Side-chain changes in a minibinder for a CheW-like protein

The target is a CheW-like domain-containing protein from Pseudomonadota, and the sequence here may be just one domain of it. Its binding site is a largely hydrophobic surface of strands and loops, with exposed backbone groups and some polar side chains available for hydrogen bonding.

Target sequence: MKELYLIAVISGEKVVIPAEQVDSVVNVRESVPVPSAAPFIAGLFALRSRVLTLIDCQFFVTGEPADLTPGQPAIVVNIGGCHYGLLVDAVIDVVQSVVAPAPLPGQLPAGWSDIGRALLDFDGSTYLLIDPDYMVNPALRRAA

Starting sequence of the 64-residue binder: MTKEDQLVVIKIVIPSLEYPESAKKELLERAKDKFLNSDITEPDEFMKEFVKHIKEFVEELRNQ

Structure prediction before any mutation:
């Protein structure tokens, strides 16, 4: 069984997202901050005929907000029919793997434990598979 | 943008605000009512009006 994965960089670390959850990759030129929102919300941005919430992936992992730069890449994900922009450092490639993701062998560092689900070995490298559901659905996030 | 698109933004953003749950529930219901009854279809207008709606609510809380 072959599966497609998007390789991205979050807080300097290469990660993979199942491509089936990815609607598109865009560059965010303008975003609007939201007063009093939780720090993981980087802002709102327009994409075609929609407004999407822009999620600060670096904040999720490190507790430090990303420096917003016009043109930063965002991964538009579809979660339960709803679209969100995941702000990332970079998007590297889309790869196809016949190897299924393996269970995590142990505890992840703080920040990663909330979103990391599995490991994917591809082409001699090991990547953390992340689940964007956990960023937008508080009920799915693990209690600390 | 559709009303469904607007509701997605409202439903992720308002619960994230750093306020008591009772205040956020009130803001959420007020936002649903305001935006479902509006003629807004343009993304830039929605962003402007939604942020304005939140700012007005924050000012109400500060005046209590």
């Amino acid at each position: 069984m072959k599966e497609l994965y998007l390789i991205a960089v979050i807080s300097g670390e290469k990660v993979v997202i199942p491509a089936e959850q990815v609607d598109s990759v865009v560059n965010v030129r303008e975003s609007v901050p939201v007063p009093s929102a939780a720090p993981f919300i980087a802002g709102l941005f327009a994409l075609r005929s929609r407004v999407l919430t822009l999620i600060d992936c670096q904040f999720f992992v490190t507790g430090e907000p990303a420096d917003l730069t016009p043109g930063q890449p965002a991964i538009v994900v579809n979660i339960g029919g709803c679209h969100y922009g995941l702000l990332v450092d970079a998007v590297i490639d889309v790869v196809q793997s016949v190897v299924a993701p393996a269970p995590l062998p142990g505890q992840l560092p703080a920040g990663w434990s909330d979103i990391g689900r599995a490991l994917l070995d591809f082409d001699g490298s090991t990547y953390l598979l992340i689940d964007p559901d956990y960023m937008v659905n508080p009920a799915l996030r693990r209690a600390a | 943008m559709t009303k469904e698109d607007q509701l997605v933004v409202i439903k992720i953003v308002i619960p994230s605000l750093e306020y008591p749950e009772s205040a956020k529930k009130e803001l959420l219901e007020r936002a649903k009512d305001k935006f479902l009854n509006s003629d807004i279809t343009e993304p830039d207008e929605f962003m402007k009006e939604f942020v304005k709606h939140i700012k007005e609510f924050v000012e109400e809380l500060r005046n209590q």

At the start, the binder's first helix lies against target residues including L44, T53 and Y84. The following loop runs along the target's S36 to A38, and the third helix covers its V32, P35 and F45. Both chains begin with a valine at position 51, so watch which one is meant.

All structures here are computed, and every verdict on binding reflects how a prediction rates the interface, with nothing measured. Each variant is made from the best design so far, called the working design, and compared with it.

1. Problem: What happens when I54R and V58E put charges into the binder's third helix? Solution: The variant is far inferior by the score. Before the changes, I54 only grazes target V34 and P35, and V58 grazes target S36. Afterward the binder cannot be placed reliably, so contacts cannot explain the drop or assign it to either change. The start remains the working design.

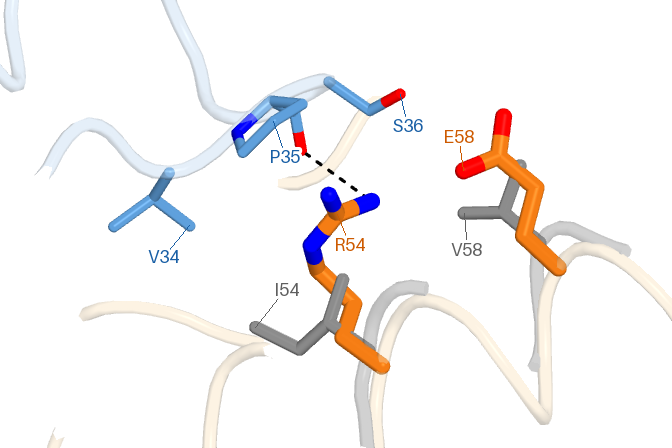
I54R and V58E near target V34, P35 and S36, with old side chains in gray, new ones in orange and target residues in blue. Throughout, dashed lines are the polar contacts of just the one model drawn; the text goes by what most predictions agree on, which may be fewer bonds.

2. Problem: How does the binder fare with S16F in its first helix and V58A in its third? Solution: This pair is superior by the score, and both changes are carried forward. Like the serine, F16 makes a backbone hydrogen bond with target A38 and rests against target F40 and I41. A58 has no consistent contact, and binder M1 loses its backbone bond to target S49. The ring plausibly covers the hydrophobic patch more fully, though this variant cannot divide the credit.

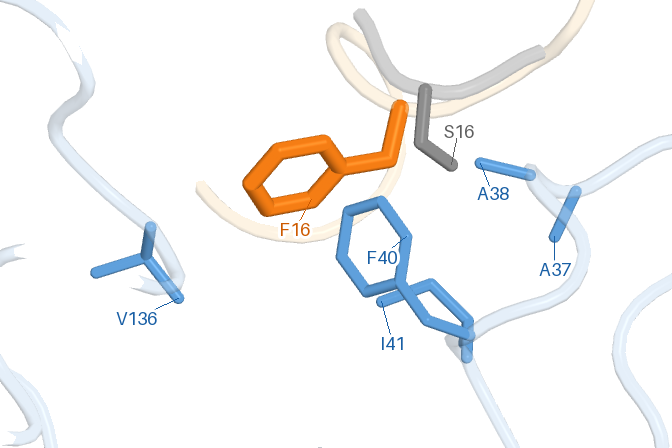
S16F with target A37, A38, F40, I41 and V136.

3. Problem: What does V51S do in the binder's third helix? Solution: By the score it is far superior, and it joins the working design. The valine lies against target V32 and P35. Serine keeps the V32 contact and forms a hydrogen bond to the backbone of target P33, while binder F16, F46 and M47 gain contacts with target Y84, V51 and E30, respectively. A small hydroxyl-bearing side chain probably suits this exposed backbone and lets the helix settle better.

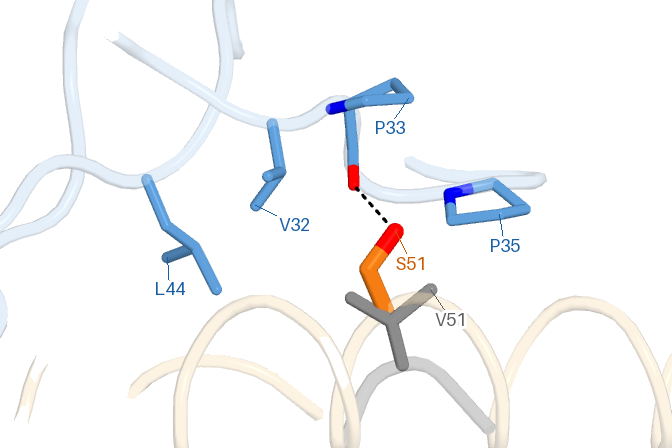
Binder V51S with target V32, P33, P35 and L44.

4. Problem: Where do M47I and K55D, both in the third helix, leave the design? Solution: They leave it far inferior by the score and are dropped. M47 stretches across target E30, V32, L44, F45, A46 and V51. Isoleucine no longer reaches E30, and the salt bridge from binder K48 to E30 disappears, as does binder F46's contact with target V51. D55 touches target P35 as the lysine does. Either the branched shape at 47 or the reversed charge at 55 could be responsible.

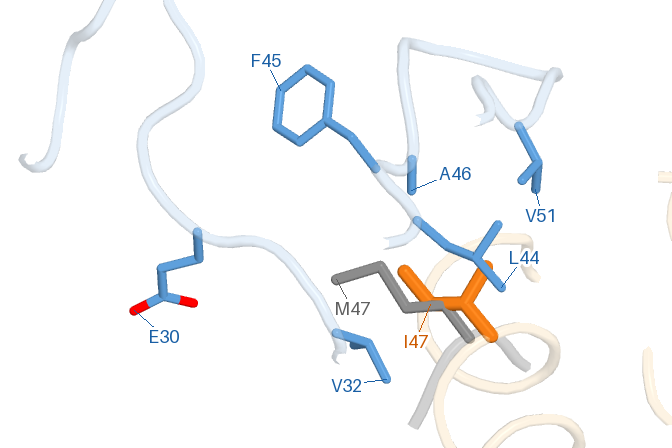
M47I with target E30, V32, L44, F45, A46 and V51.

5. Problem: What if M47I is paired with P43A, earlier in the same helix? Solution: The result is inferior by the score, so neither change stays. Alanine preserves the proline's contact with target S49. Isoleucine again falls short of target E30, and the binder's K48 salt bridge and F46 contact vanish again. This casts suspicion on M47I, although removing proline's rigidity may also matter.

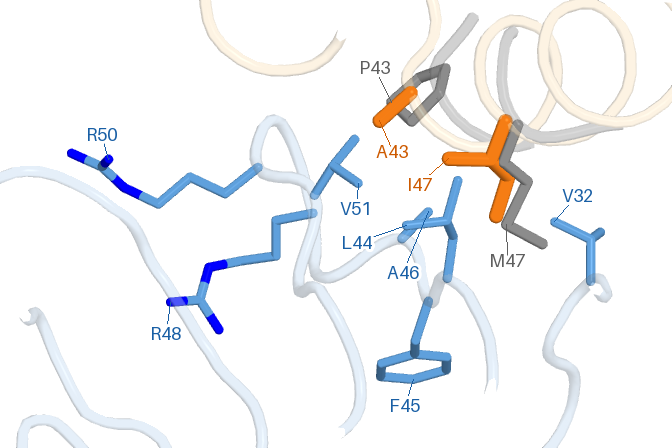
M47I and P43A with target residues including V32, L44, R48 and R50.

6. Problem: What comes of P15R in the first helix? Solution: The score is about level, and the working design keeps its proline. P15 has no regular contact with the target, and arginine only brushes target Y84 and V136. The position seems too peripheral for this longer side chain to add much.

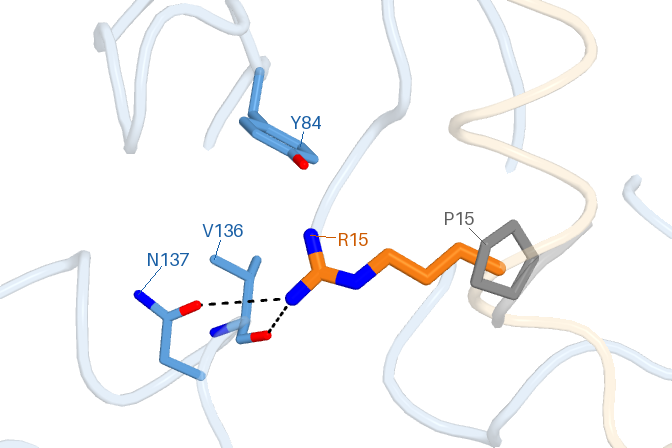
P15R near target Y84, V136 and N137.

7. Problem: How does the first helix respond to F16V? Solution: Valine is far inferior by the score, so F16 stays. The phenylalanine spans target F40, I41, Y84 and V136, of which valine reaches only I41. Since the backbone bond to target A38 survives, the loss likely comes from leaving most of the patch uncovered. A side chain here apparently needs reach as well as hydrophobicity.

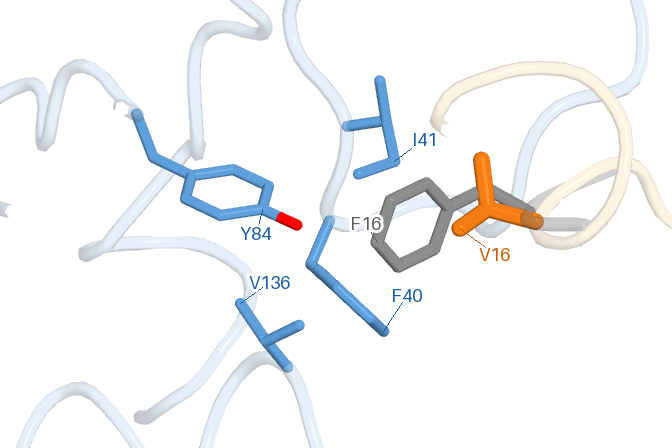
F16V with target F40, I41, Y84 and V136.

8. Problem: What does F16Y do at the same position? Solution: It roughly ties with the working design and is not adopted. Tyrosine retains the backbone bond to target A38 and the contacts with target F40, I41 and Y84. It adds a hydrogen bond to Y84 but stops packing against target V136. The aromatic ring common to both residues appears to do most of the work.

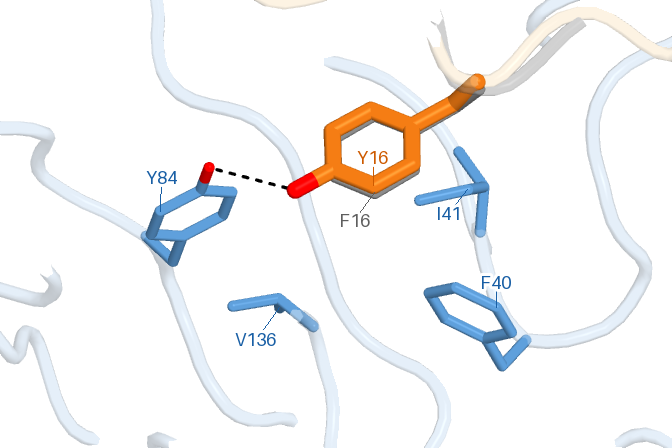
F16Y with target F40, I41, Y84 and V136.

9. Problem: What follows from L17E and Y19F in the loop after the first helix? Solution: The variant is far inferior by the score and is set aside. In the working design, L17 leans on target A37 and Y19 hydrogen bonds to target S36. The changes introduce a charge and remove a hydroxyl, but the variant's predicted placement is too uncertain to show its contacts or tell which change matters.

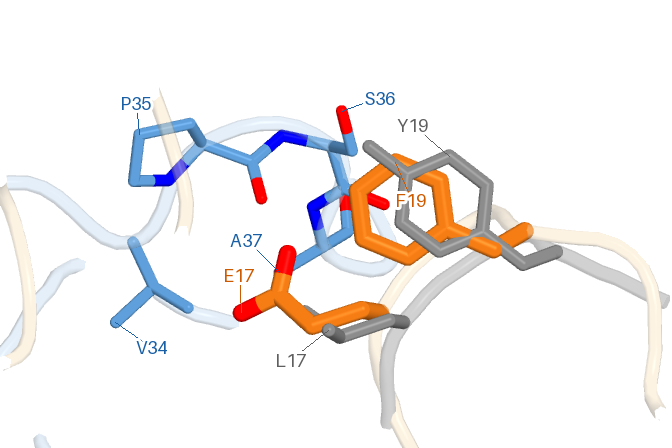
L17E and Y19F, overlaid on the working design's pose, with target V34, P35, S36 and A37.

10. Problem: How do K34F in the second helix and M47I in the third perform together? Solution: By the score they are far inferior, and neither is kept. Binder position 34 has no lasting target contact with either side chain. I47 misses target E30, with the familiar losses at binder K48 and F46. Binder F16 also leaves target Y84, while P43 gains target A46. The recurring pattern suggests that methionine's flexible length is useful, but an indirect effect of K34F cannot be excluded.

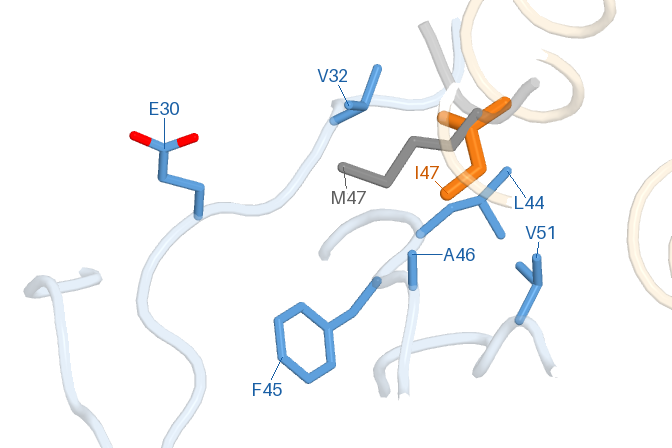
M47I against target E30, V32, L44, F45, A46 and V51.

11. Problem: What is the effect of S51I in the third helix? Solution: Isoleucine proves far inferior by the score, and serine remains. The larger side chain touches target V32, V34 and P35 but cannot make serine's hydrogen bond to the target's P33 backbone. The contacts that binder F16, F46 and M47 gained with serine are all undone. Hydrophobic bulk here seems to disturb the seating of the wider interface.

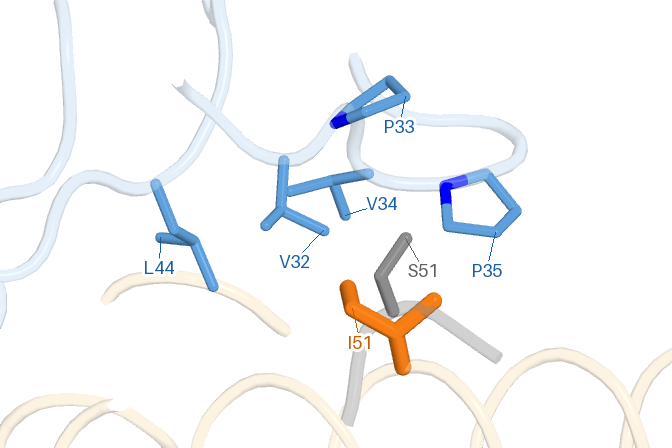
S51I with target V32, P33, V34, P35 and L44.

12. Problem: What do I12N in the first helix and Y19I in the following loop bring? Solution: They give a variant that is superior by the score, and it becomes the working design. Where I12 simply rests against target C82 and Y84, asparagine hydrogen bonds to target T53 and Y84 while still touching C82. I19 gives up the tyrosine's hydrogen bond to target S36 and only skims that residue. Pairing an amide with the target's hydroxyl groups is a plausible source of the gain, though neither change is tested alone.

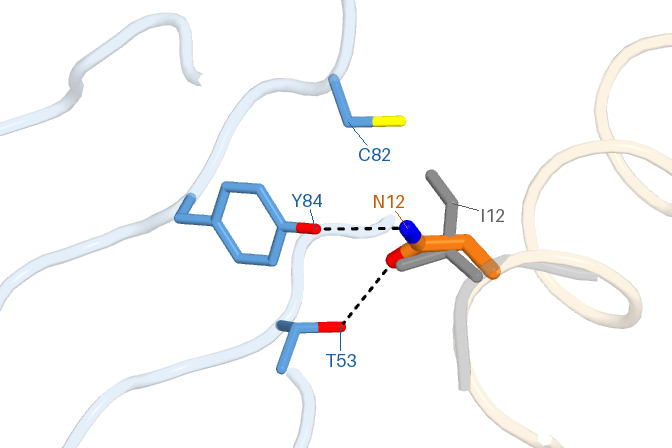
I12N with target T53, C82 and Y84.

13. Problem: How does D44E in the third helix compare? Solution: It is about even by the score, so D44 stays. The aspartate sits near the like charge of target E30, whereas the longer glutamate lies against target A46. Any relief of repulsion is apparently too small to register.

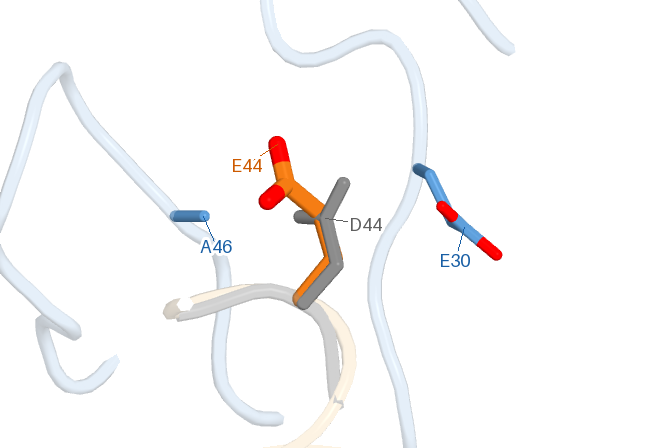
D44E with target E30 and A46.

14. Problem: What happens when F16Y and D44E are combined? Solution: The score is essentially unchanged, and so the working design stands. Tyrosine hydrogen bonds to target Y84 and to the backbone of target V136, in place of phenylalanine's nonpolar contact with V136. E44 again trades the aspartate's closeness to target E30 for contact with target A46. Extra hydrogen bonds need not raise predicted affinity, perhaps because polar groups must shed water to form them.

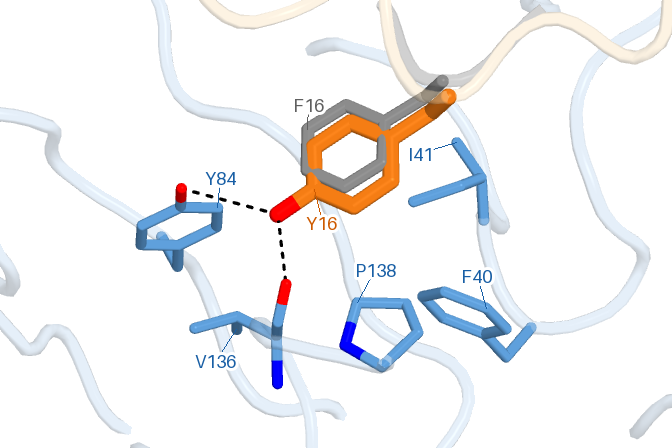
F16Y with target F40, I41, Y84, V136 and P138.

15. Problem: What do M47R and F50D do in the third helix? Solution: The pair is far inferior by the score and is discarded. Arginine keeps methionine's neighbors, adding a salt bridge to target E30 and hydrogen bonds to the backbone of target E30 and L44. However, binder K48 loses its own bridge to E30, and N12 loses its bonds to target T53 and Y84. D50, like F50, hardly reaches target L44. Charges in these hydrophobic surroundings may be costly, but the two effects cannot be separated.

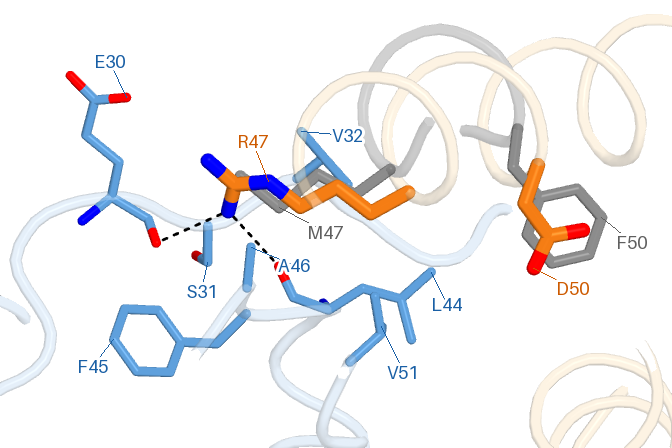
M47R and F50D with target residues including E30, V32, L44 and F45.

16. Problem: How does the design fare with F16H in the first helix and S51A in the third? Solution: It comes out inferior by the score, and both changes are left behind. Histidine holds on to target A38, F40, I41 and V136 but loses Y84. Alanine lacks serine's bond to target P33 and makes only faint contact there. Binder N12 also loses its bond to target T53. The smaller ring, the missing hydroxyl or both could account for the decline.

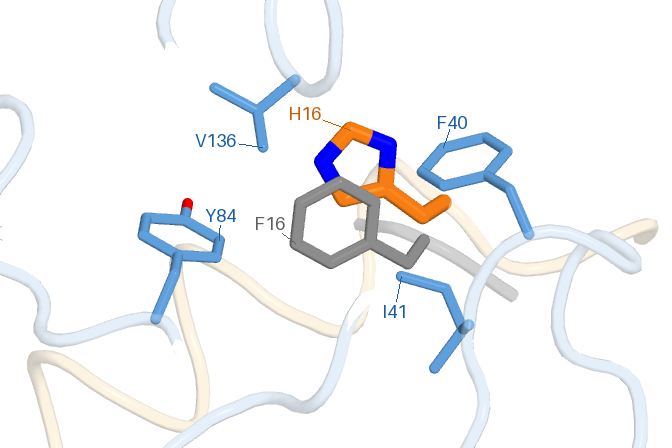
F16H with target F40, I41, Y84 and V136.

17. Problem: What does S51I do now that the binder carries N12 and I19? Solution: It is inferior by the score, and S51 is retained. Isoleucine meets target V32, V34, P35 and L44, but the hydrogen bond to target P33 is gone. Binder N12 loses its bonds to target T53 and Y84, and F46 parts from target V51. Once more, bulk at this position seems to cost contacts elsewhere.

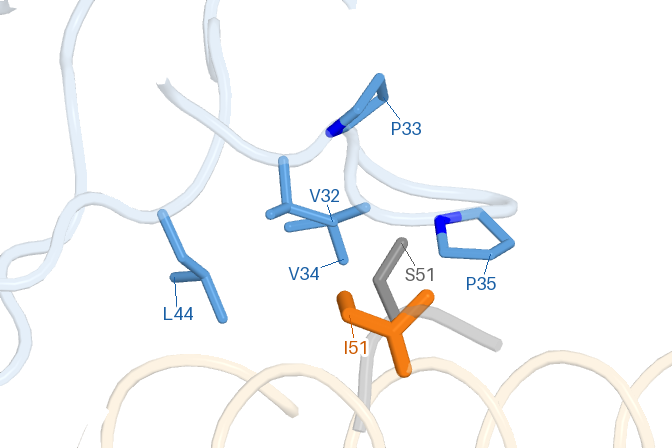
S51I against target V32, P33, V34, P35 and L44.

18. Problem: What results from L17W in the loop and P43S in the third helix? Solution: This variant is far inferior by the score and goes no further. Despite its size, tryptophan touches only target A37, as leucine does. Serine keeps the proline's contact with target S49 and adds a hydrogen bond to the backbone of target R48. Binder F50 gains target L44, but M47 loses target E30 and V51. The third helix may have shifted, though which change is at fault is unclear.

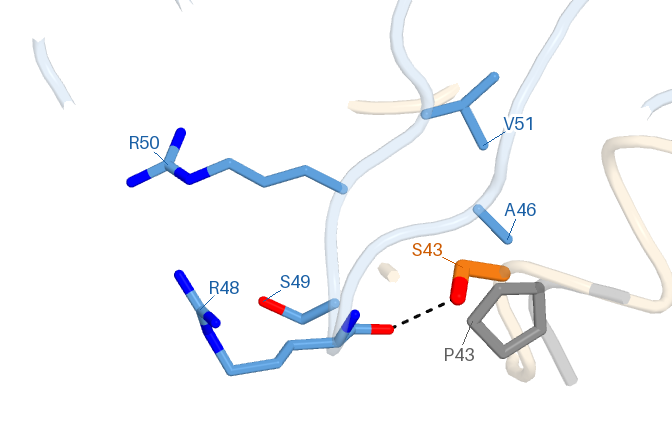
P43S with target A46, R48, S49, R50 and V51.

19. Problem: How does F16Y alone behave alongside the binder's N12 and I19? Solution: By the score it is on a par with phenylalanine, which stays. Tyrosine still covers target F40, I41 and Y84, and exchanges packing against target V136 for hydrogen bonds to that residue's backbone and to Y84. Either ring appears to serve this patch about equally well.

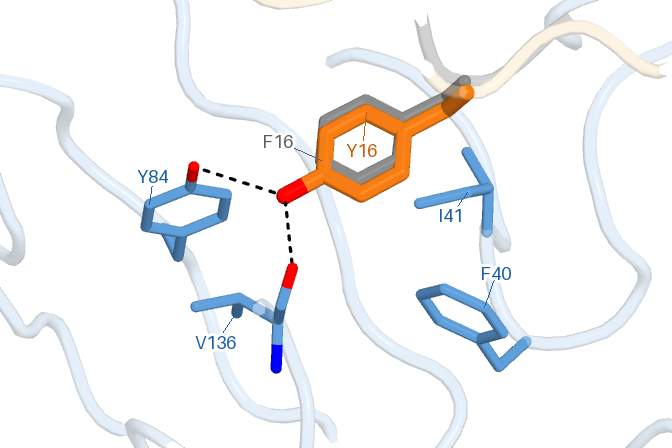
F16Y beside target F40, I41, Y84 and V136.

The best design overall is variant 12, which carries I12N, S16F, Y19I, V51S and V58A. It is far superior to the start by the score, and its interface is predicted with confidence.

Final sequence: MTKEDQLVVIKNVIPFLEIPESAKKELLERAKDKFLNSDITEPDEFMKEFSKHIKEFAEELRNQ

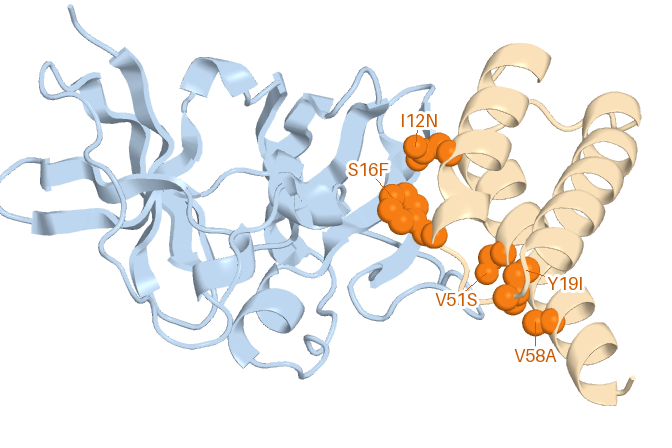
The whole final complex, with the target in pale blue, the binder in pale orange and side chains that differ from the start as orange spheres.

For this target, the predictions most clearly favor a large aromatic residue at binder position 16 and a small hydrogen bond donor at 51. Phenylalanine or tyrosine at 16 covers the patch around target F40, I41 and Y84, while serine at 51 reaches the backbone of target P33. With less certainty, because the evidence comes from paired changes, they favor asparagine at 12, facing target T53 and Y84, and methionine at 47, stretched over target V32, L44 and their neighbors. Backbone hydrogen bonds from binder F16 and E18 to target A38 and S36, and the salt bridge from binder K48 to target E30, support this modelled interface.

The predictions disfavor valine at binder position 16 and branched hydrophobic residues at 51. Isoleucine at 47, replacements for L17 or P43, and new charges at 47, 50, 54, 55 or 58 appear only in inferior pairs, so they deserve caution without individual blame. Above all, the predictions favor side chains that fit their own patch while leaving the binder's other contacts intact.